# Shaping a nanobody against a bulb-type lectin domain

Our target was a bulb-type lectin domain-containing protein from Streptomycetaceae: MANADFQPRTLIRRNQAWTSGDGNTLLRLQEDGNFVVYRSGKAAWQAENVYPNGETAAFEMDGDLVVYDSAGRRIWHSDTAGNHGATFSVQDDGNVVIYNSNGRPIWQTNTAG

Our starting binder was a nanobody of 122 residues: QVQLAESGGGLVQAGGSLRLSCAASGRTDDLFYMGWFRQAPGKERDFVAGITIDSGSTYYADSVKGRFTITRDNYKNTLYLQMDSLKPEDTAVYYCKGVLWDLTSLRPIPVWGQGTLVTVSS

The predicted pose of the binder on its target:
């Protein structure tokens, strides 16, 4: 198992993804503006109210995972701000998880399979 | 459509080294991940090492960290696995995996090579 752990400040734009170590799980910002978790080649989750406007997604210094539109407006977030020292993990089992600085999960897509 | 062709497998004594190659051909521009997996007889296919093409980030299974090194030649579209300090437990068929974006369906599509056998004798 080779989960991919990311520190703040990491960012993707359209057609990029955060990818787990074995390539099974992706959190992708798509060309169509949607923000989607794929597990084993199949869509398993999407962020509400992002499609079709997502332009960038960022994991920020305060532990928030955020999608912005073309005007730079926040259109979706994990609502995990206030968690300095958080990490963001795209996991080989299909899950995407934000952990606080103590290693406890504070948000997830719940897409493990 | 992408084809993957592994080479470099063979018989080697414990403690020895091998270098595996995986040549990617076809529509390789959509490839965003490549990796190595292995399957010992009677076991499931296990992850060995992976690399993301856009960032160059590498990942290793715990059992091979410090012994195996994954690299990729972007110009040749060829993935390598340098295997050092080989053990009998490394005996397996080694498979190259690629993942590409299907721009029509927007889905990631895995592709696999045919496999190359590595046998490590004690």
């Amino acid at each position: 198992m080779a989960n991919a752990d990311f520190q703040p400040r990491t960012l993707i734009r359209r057609n990029q993804a955060w990818t787990s170590g074995d390539g099974n799980t992706l959190l992708r910002l798509q060309e169509d503006g949607n923000f989607v978790v794929y597990r084993s080649g199949k869509a398993a989750w999407q962020a509400e109210n992002v499609y079709p406007n997502g332009e960038t997604a960022a994991f920020e210094m305060d532990g928030d995972l955020v999608v912005y539109d073309s005007a730079g407006r926040r259109i979706w977030h994990s609502d995990t701000a206030g968690n300095h020292g958080a990490t963001f993990s795209v996991q080989d089992d299909g899950n995407v998880v934000i952990y606080n600085s103590n290693g406890r999960p504070i948000w997830q897509t719940n897409t493990a399979g | 459509q992408v084809q993957l062709a592994e080479s470099g497998g063979g018989l080697v004594q414990a403690g020895g080294s091998l270098r595996l190659s995986c040549a990617a051909s076809g529509r390789t521009d959509d490839l965003f991940y490549m990796g190595w997996f292995r399957q010992a007889p009677g076991k499931e296919r296990d992850f060995v090492a992976g690399i993301t093409i856009d960032s160059g980030s590498t990942y290793y299974a715990d059992s091979v960290k410090g012994r195996f090194t994954i690299t990729r030649d972007n110009y040749k579209n060829t993935l390598y696995l340098q295997m050092d300090s080989l053990k009998p437990e490394d005996t397996a068929v080694y498979y190259c995996k690629g993942v590409l974006w299907d721009l029509t369906s927007l889905r990631p599509i895995p592709v696999w090579g045919q496999g190359t056998l590595v046998t490590v004798s004690s």

The site spanned target strands carrying Asn15, Gln16, Ala17, Thr19, Leu26, Arg28, Gln30 and Tyr38. It also took in the target's N-terminus and its loops around Gly21 and Asp22, Glu31 and Asp32, and Gly41.

Numbering runs sequentially along each chain, not by an antibody scheme. Every structure and change in binding was predicted, not measured. Each candidate was built from, and compared with, the best design so far, the incumbent.

## 1. P108A

Consider P108A, in the binder's CDR3 loop, where proline rested against target Leu26, Tyr38 and Gly41. Relative to the starting design, predicted affinity fell sharply. The candidate could not be placed reliably on the target, suggesting that the ring supplied packing, loop shape or both.

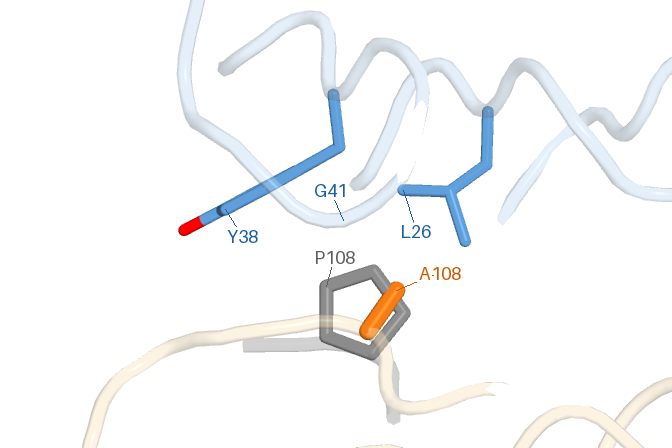
P108A beside target Leu26, Tyr38 and Gly41, with the old side chain gray, the new one orange and target residues blue. Dashes in these pictures mark polar contacts in a single prediction; the text goes by what most predictions agree on, which may be fewer bonds.

## 2. F32N and L106Y

Phe32 in CDR1 touched target Leu26. Leu106 in CDR3 lay against target Gln30 and Asp32, its backbone hydrogen-bonding to Arg28 and Tyr38. Introducing F32N and L106Y raised predicted binding, giving us a new incumbent.

Asn32 hydrogen-bonded to target Thr19, while Tyr106 kept the contacts with target Asp32 and Tyr38. A small amide may have suited the threonine hydroxyl, but neither substitution was tested alone.

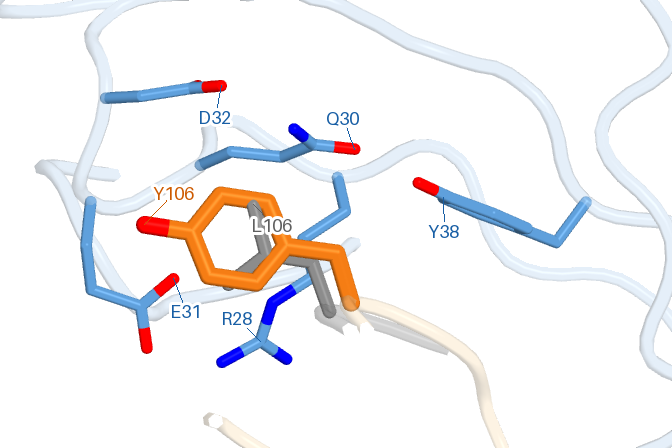
L106Y beside target Arg28, Gln30, Asp32 and Tyr38.

## 3. R107P

Arg107 in CDR3 only grazed target Tyr38 and Gly41. Put simply, R107P made the modelled binder stick more tightly, and it was carried forward.

Pro107 settled against target Tyr38, and the binder gained hydrogen bonds from Tyr33 to target Asp22 and from Asp102 to target Arg28. Proline restricts the backbone, so it plausibly held the loop in a shape suited to the site.

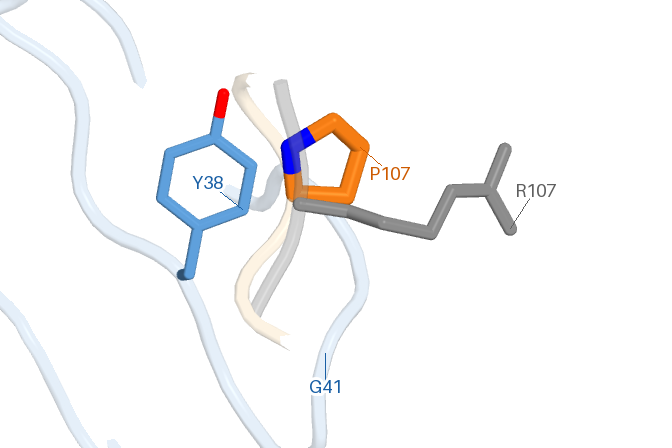
R107P beside target Tyr38 and Gly41.

## 4. V99A and Y106W

In CDR3, Val99 brushed target Gly23, while Tyr106 touched target Gln30 and Asp32 and bonded through its backbone to Arg28. With V99A and Y106W swapped in, the candidate ended up a far weaker predicted binder.

Ala99 made no lasting contact, although Trp106 added contacts with target Glu31 and Tyr38. The contacts did not explain so large a loss, and either substitution could have caused it.

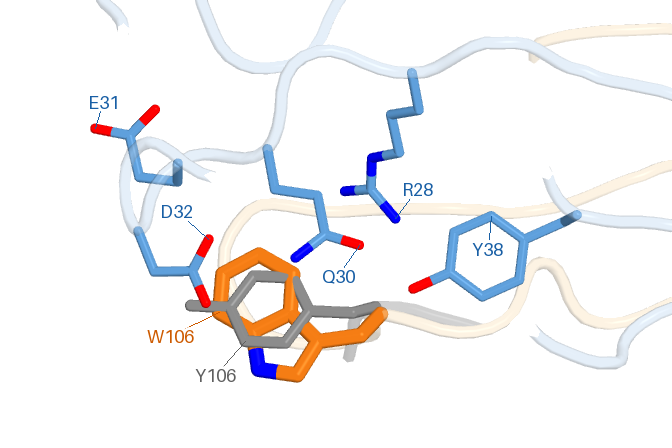
Y106W beside target Arg28, Gln30, Glu31, Asp32 and Tyr38.

## 5. D30S and Y106L

Let's talk about D30S and Y106L. Asp30 in CDR1 had no stable target partner, and Tyr106 still met target Arg28, Gln30 and Asp32. The pair helped predicted binding, and this candidate became the incumbent.

Ser30 likewise found no partner, and the restored Leu106 kept the backbone bond to target Arg28. Next door, binder Ser105 now touched target Gln30 and hydrogen-bonded to the backbone of Glu31 and Asp32. Perhaps the smaller leucine let the loop settle, though removing the aspartate's charge could also have mattered.

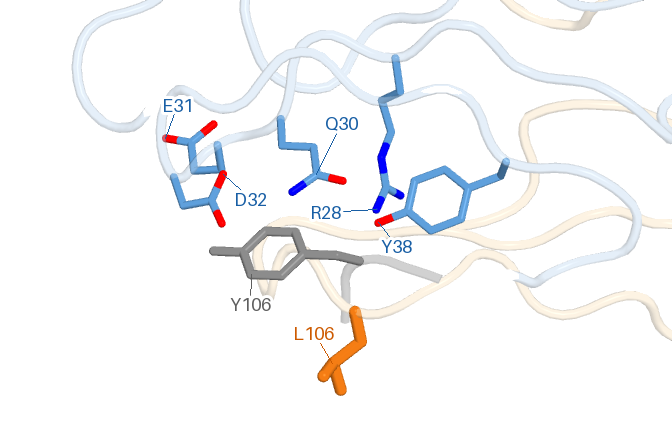
Y106L beside target Arg28, Gln30, Glu31 and Asp32.

## 6. D54A and D102S

Consider D54A with D102S. Asp54 in CDR2 hydrogen-bonded to target Gln16, and Asp102 in CDR3 skimmed target Asn15. Relative to the incumbent, predicted affinity was lowered.

Ser102 made a backbone bond to target Arg28, but Ala54 could not bond to target Gln16, and binder Ser105 lost its bond to target Glu31. Those polar losses offered a likely reason, without isolating either substitution.

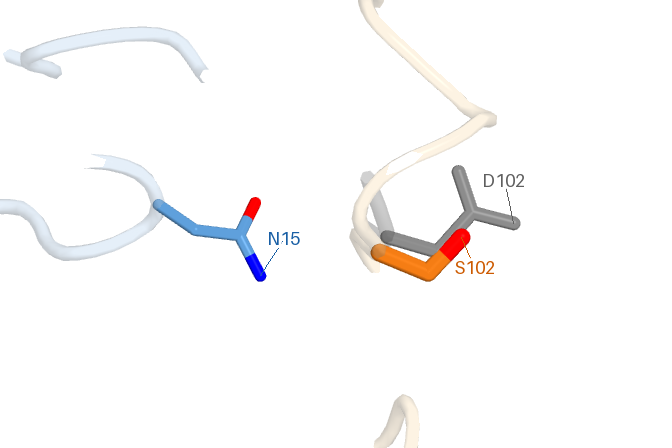
D102S beside target Asn15.

## 7. S105G

Ser105 in CDR3 sat against target Gln30 and Asp32 and bonded to the backbone of Glu31 and Asp32. Introducing S105G lowered predicted binding.

Glycine kept only glancing contacts. Having no hydroxyl and a freer backbone, it probably anchored this stretch less well.

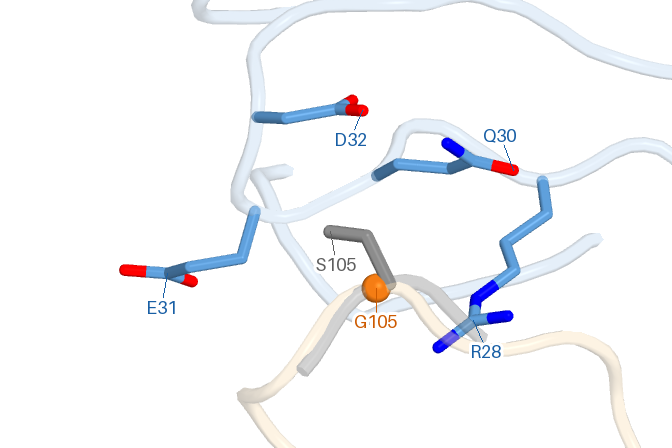
S105G beside target Gln30, Glu31 and Asp32.

## 8. P107R

Binder Pro107 leaned on target Tyr38. Put simply, restoring arginine with P107R made the modelled binder stick less tightly.

Arginine still reached target Tyr38, but binder Ser105 lost contacts with target Gln30, Glu31 and Asp32. This again suggested that proline worked by shaping the loop.

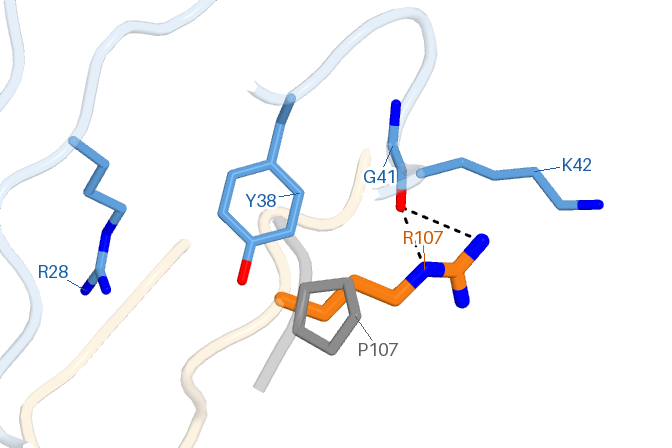
P107R beside target Arg28, Tyr38, Gly41 and Lys42.

## 9. T52H and Y59S

In CDR2, Thr52 just reached target Thr19, and Tyr59 covered target Ala4 and Gly21. Swapping in T52H and Y59S left a weaker predicted binder.

His52 made fuller contact with target Thr19, while Ser59 retained only target Gly21. Losing the broad aromatic ring may have been costly, though histidine could have contributed too.

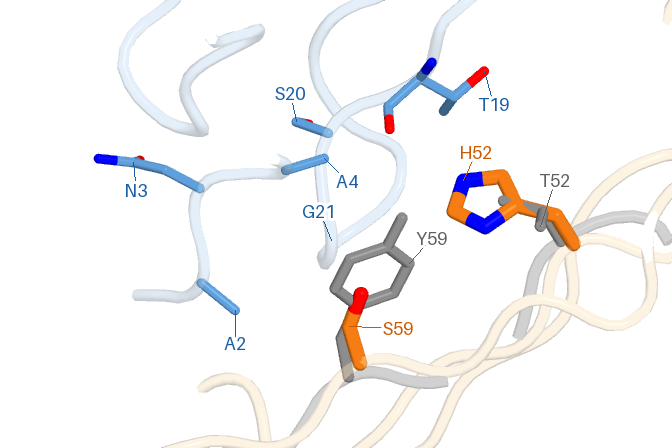
T52H and Y59S beside target Ala4, Thr19 and Gly21.

## 10. Y33F and P108L

Let's turn to Y33F and P108L. Tyr33 in CDR1 lay along target Gly21, Asp22 and Gly23, hydrogen-bonding to the backbone of the first two. Binder Pro108 touched target Leu26 and Tyr38. The pair hurt predicted binding severely.

No dependable bound arrangement emerged. Phenylalanine lacks tyrosine's hydroxyl and leucine lacks proline's constraint, so either loss might have been responsible.

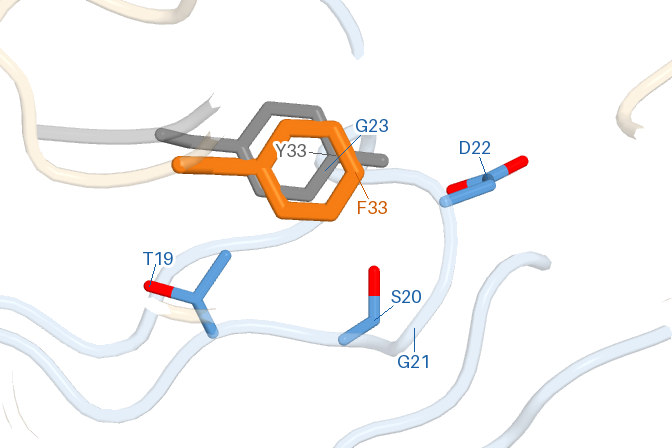
Y33F beside target Gly21, Asp22 and Gly23.

## 11. L103S

Consider L103S, where the CDR3 leucine contacted target Asn15 and Glu31. Predicted affinity was about unchanged, and the incumbent stayed.

Serine kept only the contact with target Glu31. Between these polar partners, a large hydrophobic side chain apparently added little.

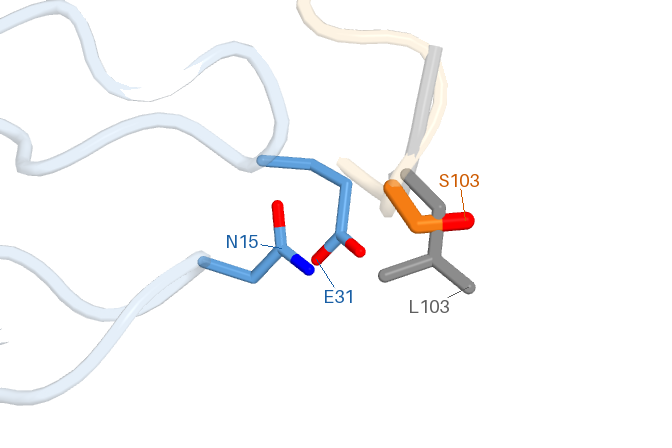
L103S beside target Asn15 and Glu31.

## 12. L103T and P108E

Binder Leu103 met target Asn15 and Glu31, and binder Pro108 met target Leu26 and Tyr38. Introducing L103T and P108E greatly lowered predicted binding.

Thr103 held no steady contact, Glu108 merely brushed target Gly41, and binder Tyr33 and Trp101 lost hydrogen bonds. Since position 103 had tolerated serine, the likelier cause was replacing proline with a flexible, charged residue beside largely nonpolar partners.

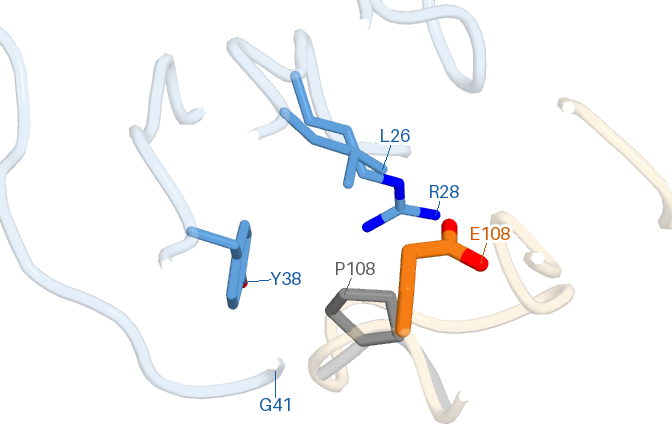
P108E beside target Leu26, Arg28, Tyr38 and Gly41.

## 13. P108A

P108A returned on the current incumbent, removing the ring that lay against target Leu26 and Tyr38. Put simply, the binder was predicted to stick far less tightly.

Alanine only skimmed target Leu26, Arg28, Tyr38 and Gly41. Its methyl group presumably replaced neither the ring's surface nor its stiffness.

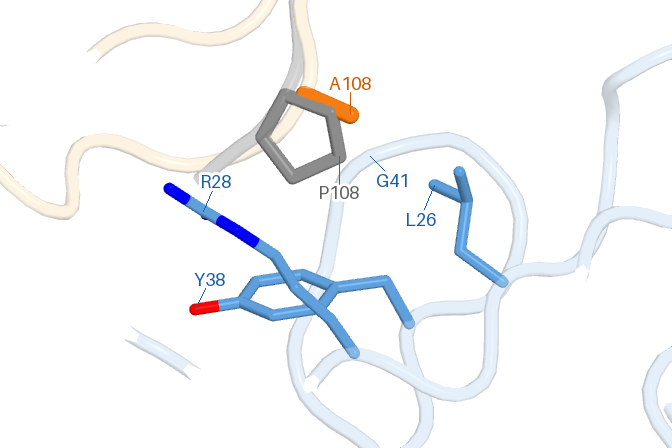
P108A beside target Leu26, Arg28, Tyr38 and Gly41.

## 14. P108F

Here an aromatic side chain replaced the proline facing target Leu26 and Tyr38. With P108F swapped in, the candidate ended up a much weaker predicted binder.

Phenylalanine touched both residues and target Gly41, but binder Ser105 lost its bonds to target Glu31 and Asp32. Hydrophobic contact alone seemed insufficient without proline's geometry.

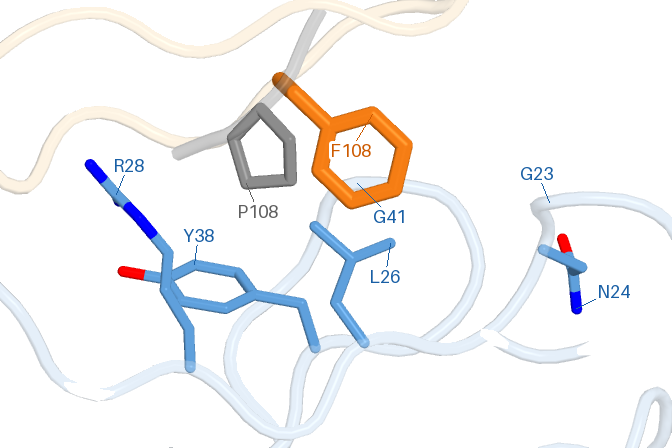
P108F beside target Leu26, Arg28, Tyr38 and Gly41.

## 15. L103E and P108A

Let's talk about L103E with P108A, replacing the leucine against target Asn15 and Glu31 and the proline against target Leu26 and Tyr38. Together they hurt predicted binding.

Glu103 still touched target Glu31, while Ala108 made only faint contacts. The loss was milder than with P108A alone, so glutamate may have compensated in part, though the contacts did not show how.

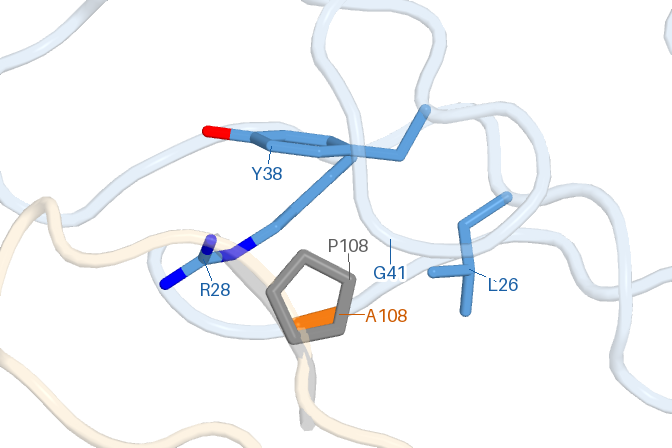
P108A beside target Leu26, Arg28, Tyr38 and Gly41.

## 16. Y33S and L106E

Consider Y33S with L106E. Binder Tyr33 held the target's Gly21 to Gly23 loop, and the backbone of binder Leu106 bonded to target Arg28. Relative to the incumbent, predicted affinity dropped steeply.

The candidate had no trustworthy placement. Serine may have been too short to replace tyrosine, or glutamate may have been repelled by target Glu31 and Asp32.

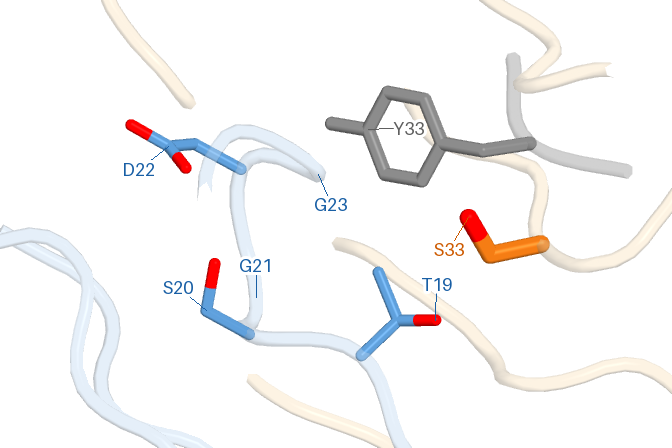
Y33S beside target Gly21, Asp22 and Gly23.

## 17. P107G

Binder Pro107 rested on target Tyr38. Introducing P107G lowered predicted binding.

Glycine scarcely reached target Arg28 and Tyr38, and binder Ser105 lost its bonds to target Glu31 and Asp32. Arginine had cost the same bonds, consistent with a need for a restrained backbone.

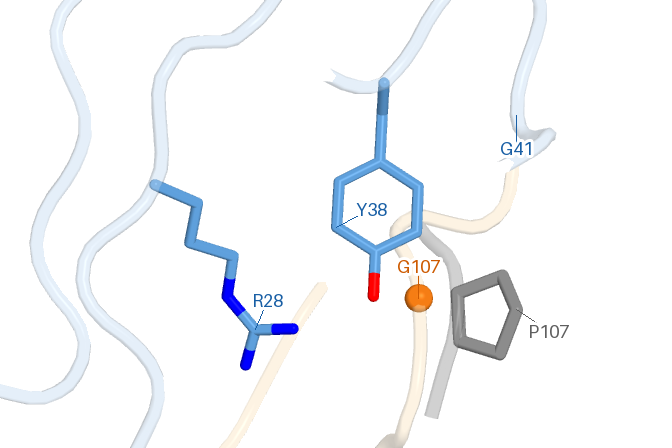
P107G beside target Arg28, Tyr38 and Gly41.

## What this target wants from a binder

The best design overall was candidate 5: QVQLAESGGGLVQAGGSLRLSCAASGRTDSLNYMGWFRQAPGKERDFVAGITIDSGSTYYADSVKGRFTITRDNYKNTLYLQMDSLKPEDTAVYYCKGVLWDLTSLPPIPVWGQGTLVTVSS

It carried D30S, F32N and R107P, with position 106 back at leucine. Its predicted binding was far better than the start's, and its interface was modelled with confidence.

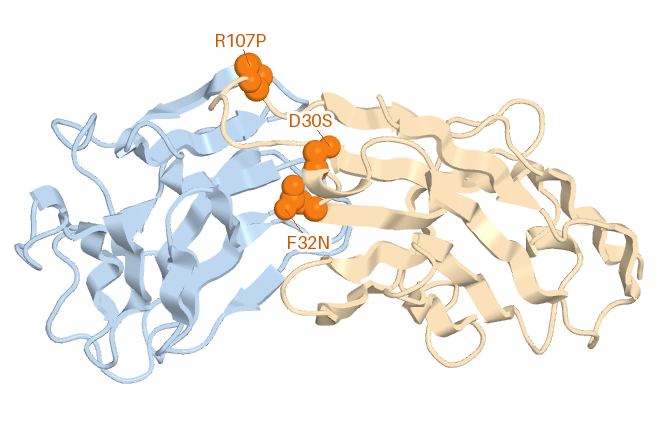
The final complex, with the target pale blue, the binder pale orange and the side chains changed by D30S, F32N and R107P as orange spheres.

The predictions favored a stiff CDR3, with Pro107 on target Tyr38 and, above all, Pro108 on target Leu26 and Tyr38. They preferred a hydrogen-bonding serine to glycine at binder position 105, facing the backbone of target Glu31 and Asp32. Position 103 accepted either leucine or serine.

On the weaker evidence of paired substitutions, they favored tyrosines at binder positions 33 and 59 around target Gly21, polar Asn32 and Asp54, serine at 30, and leucine at 106. Binder Trp101 covered target Ala17, Leu26 and Arg28, while binder Phe37, Phe47 and Lys97 met target Asp22, but these positions were never varied.

The predictions argued against replacing either proline, stripping Ser105 of its side chain or, more tentatively, removing the hydroxyl or ring of Tyr33. They also cautioned against adding bulk just to gain contacts, since the candidates carrying Trp106 or Phe108 touched more of the target at those positions and still fared far worse.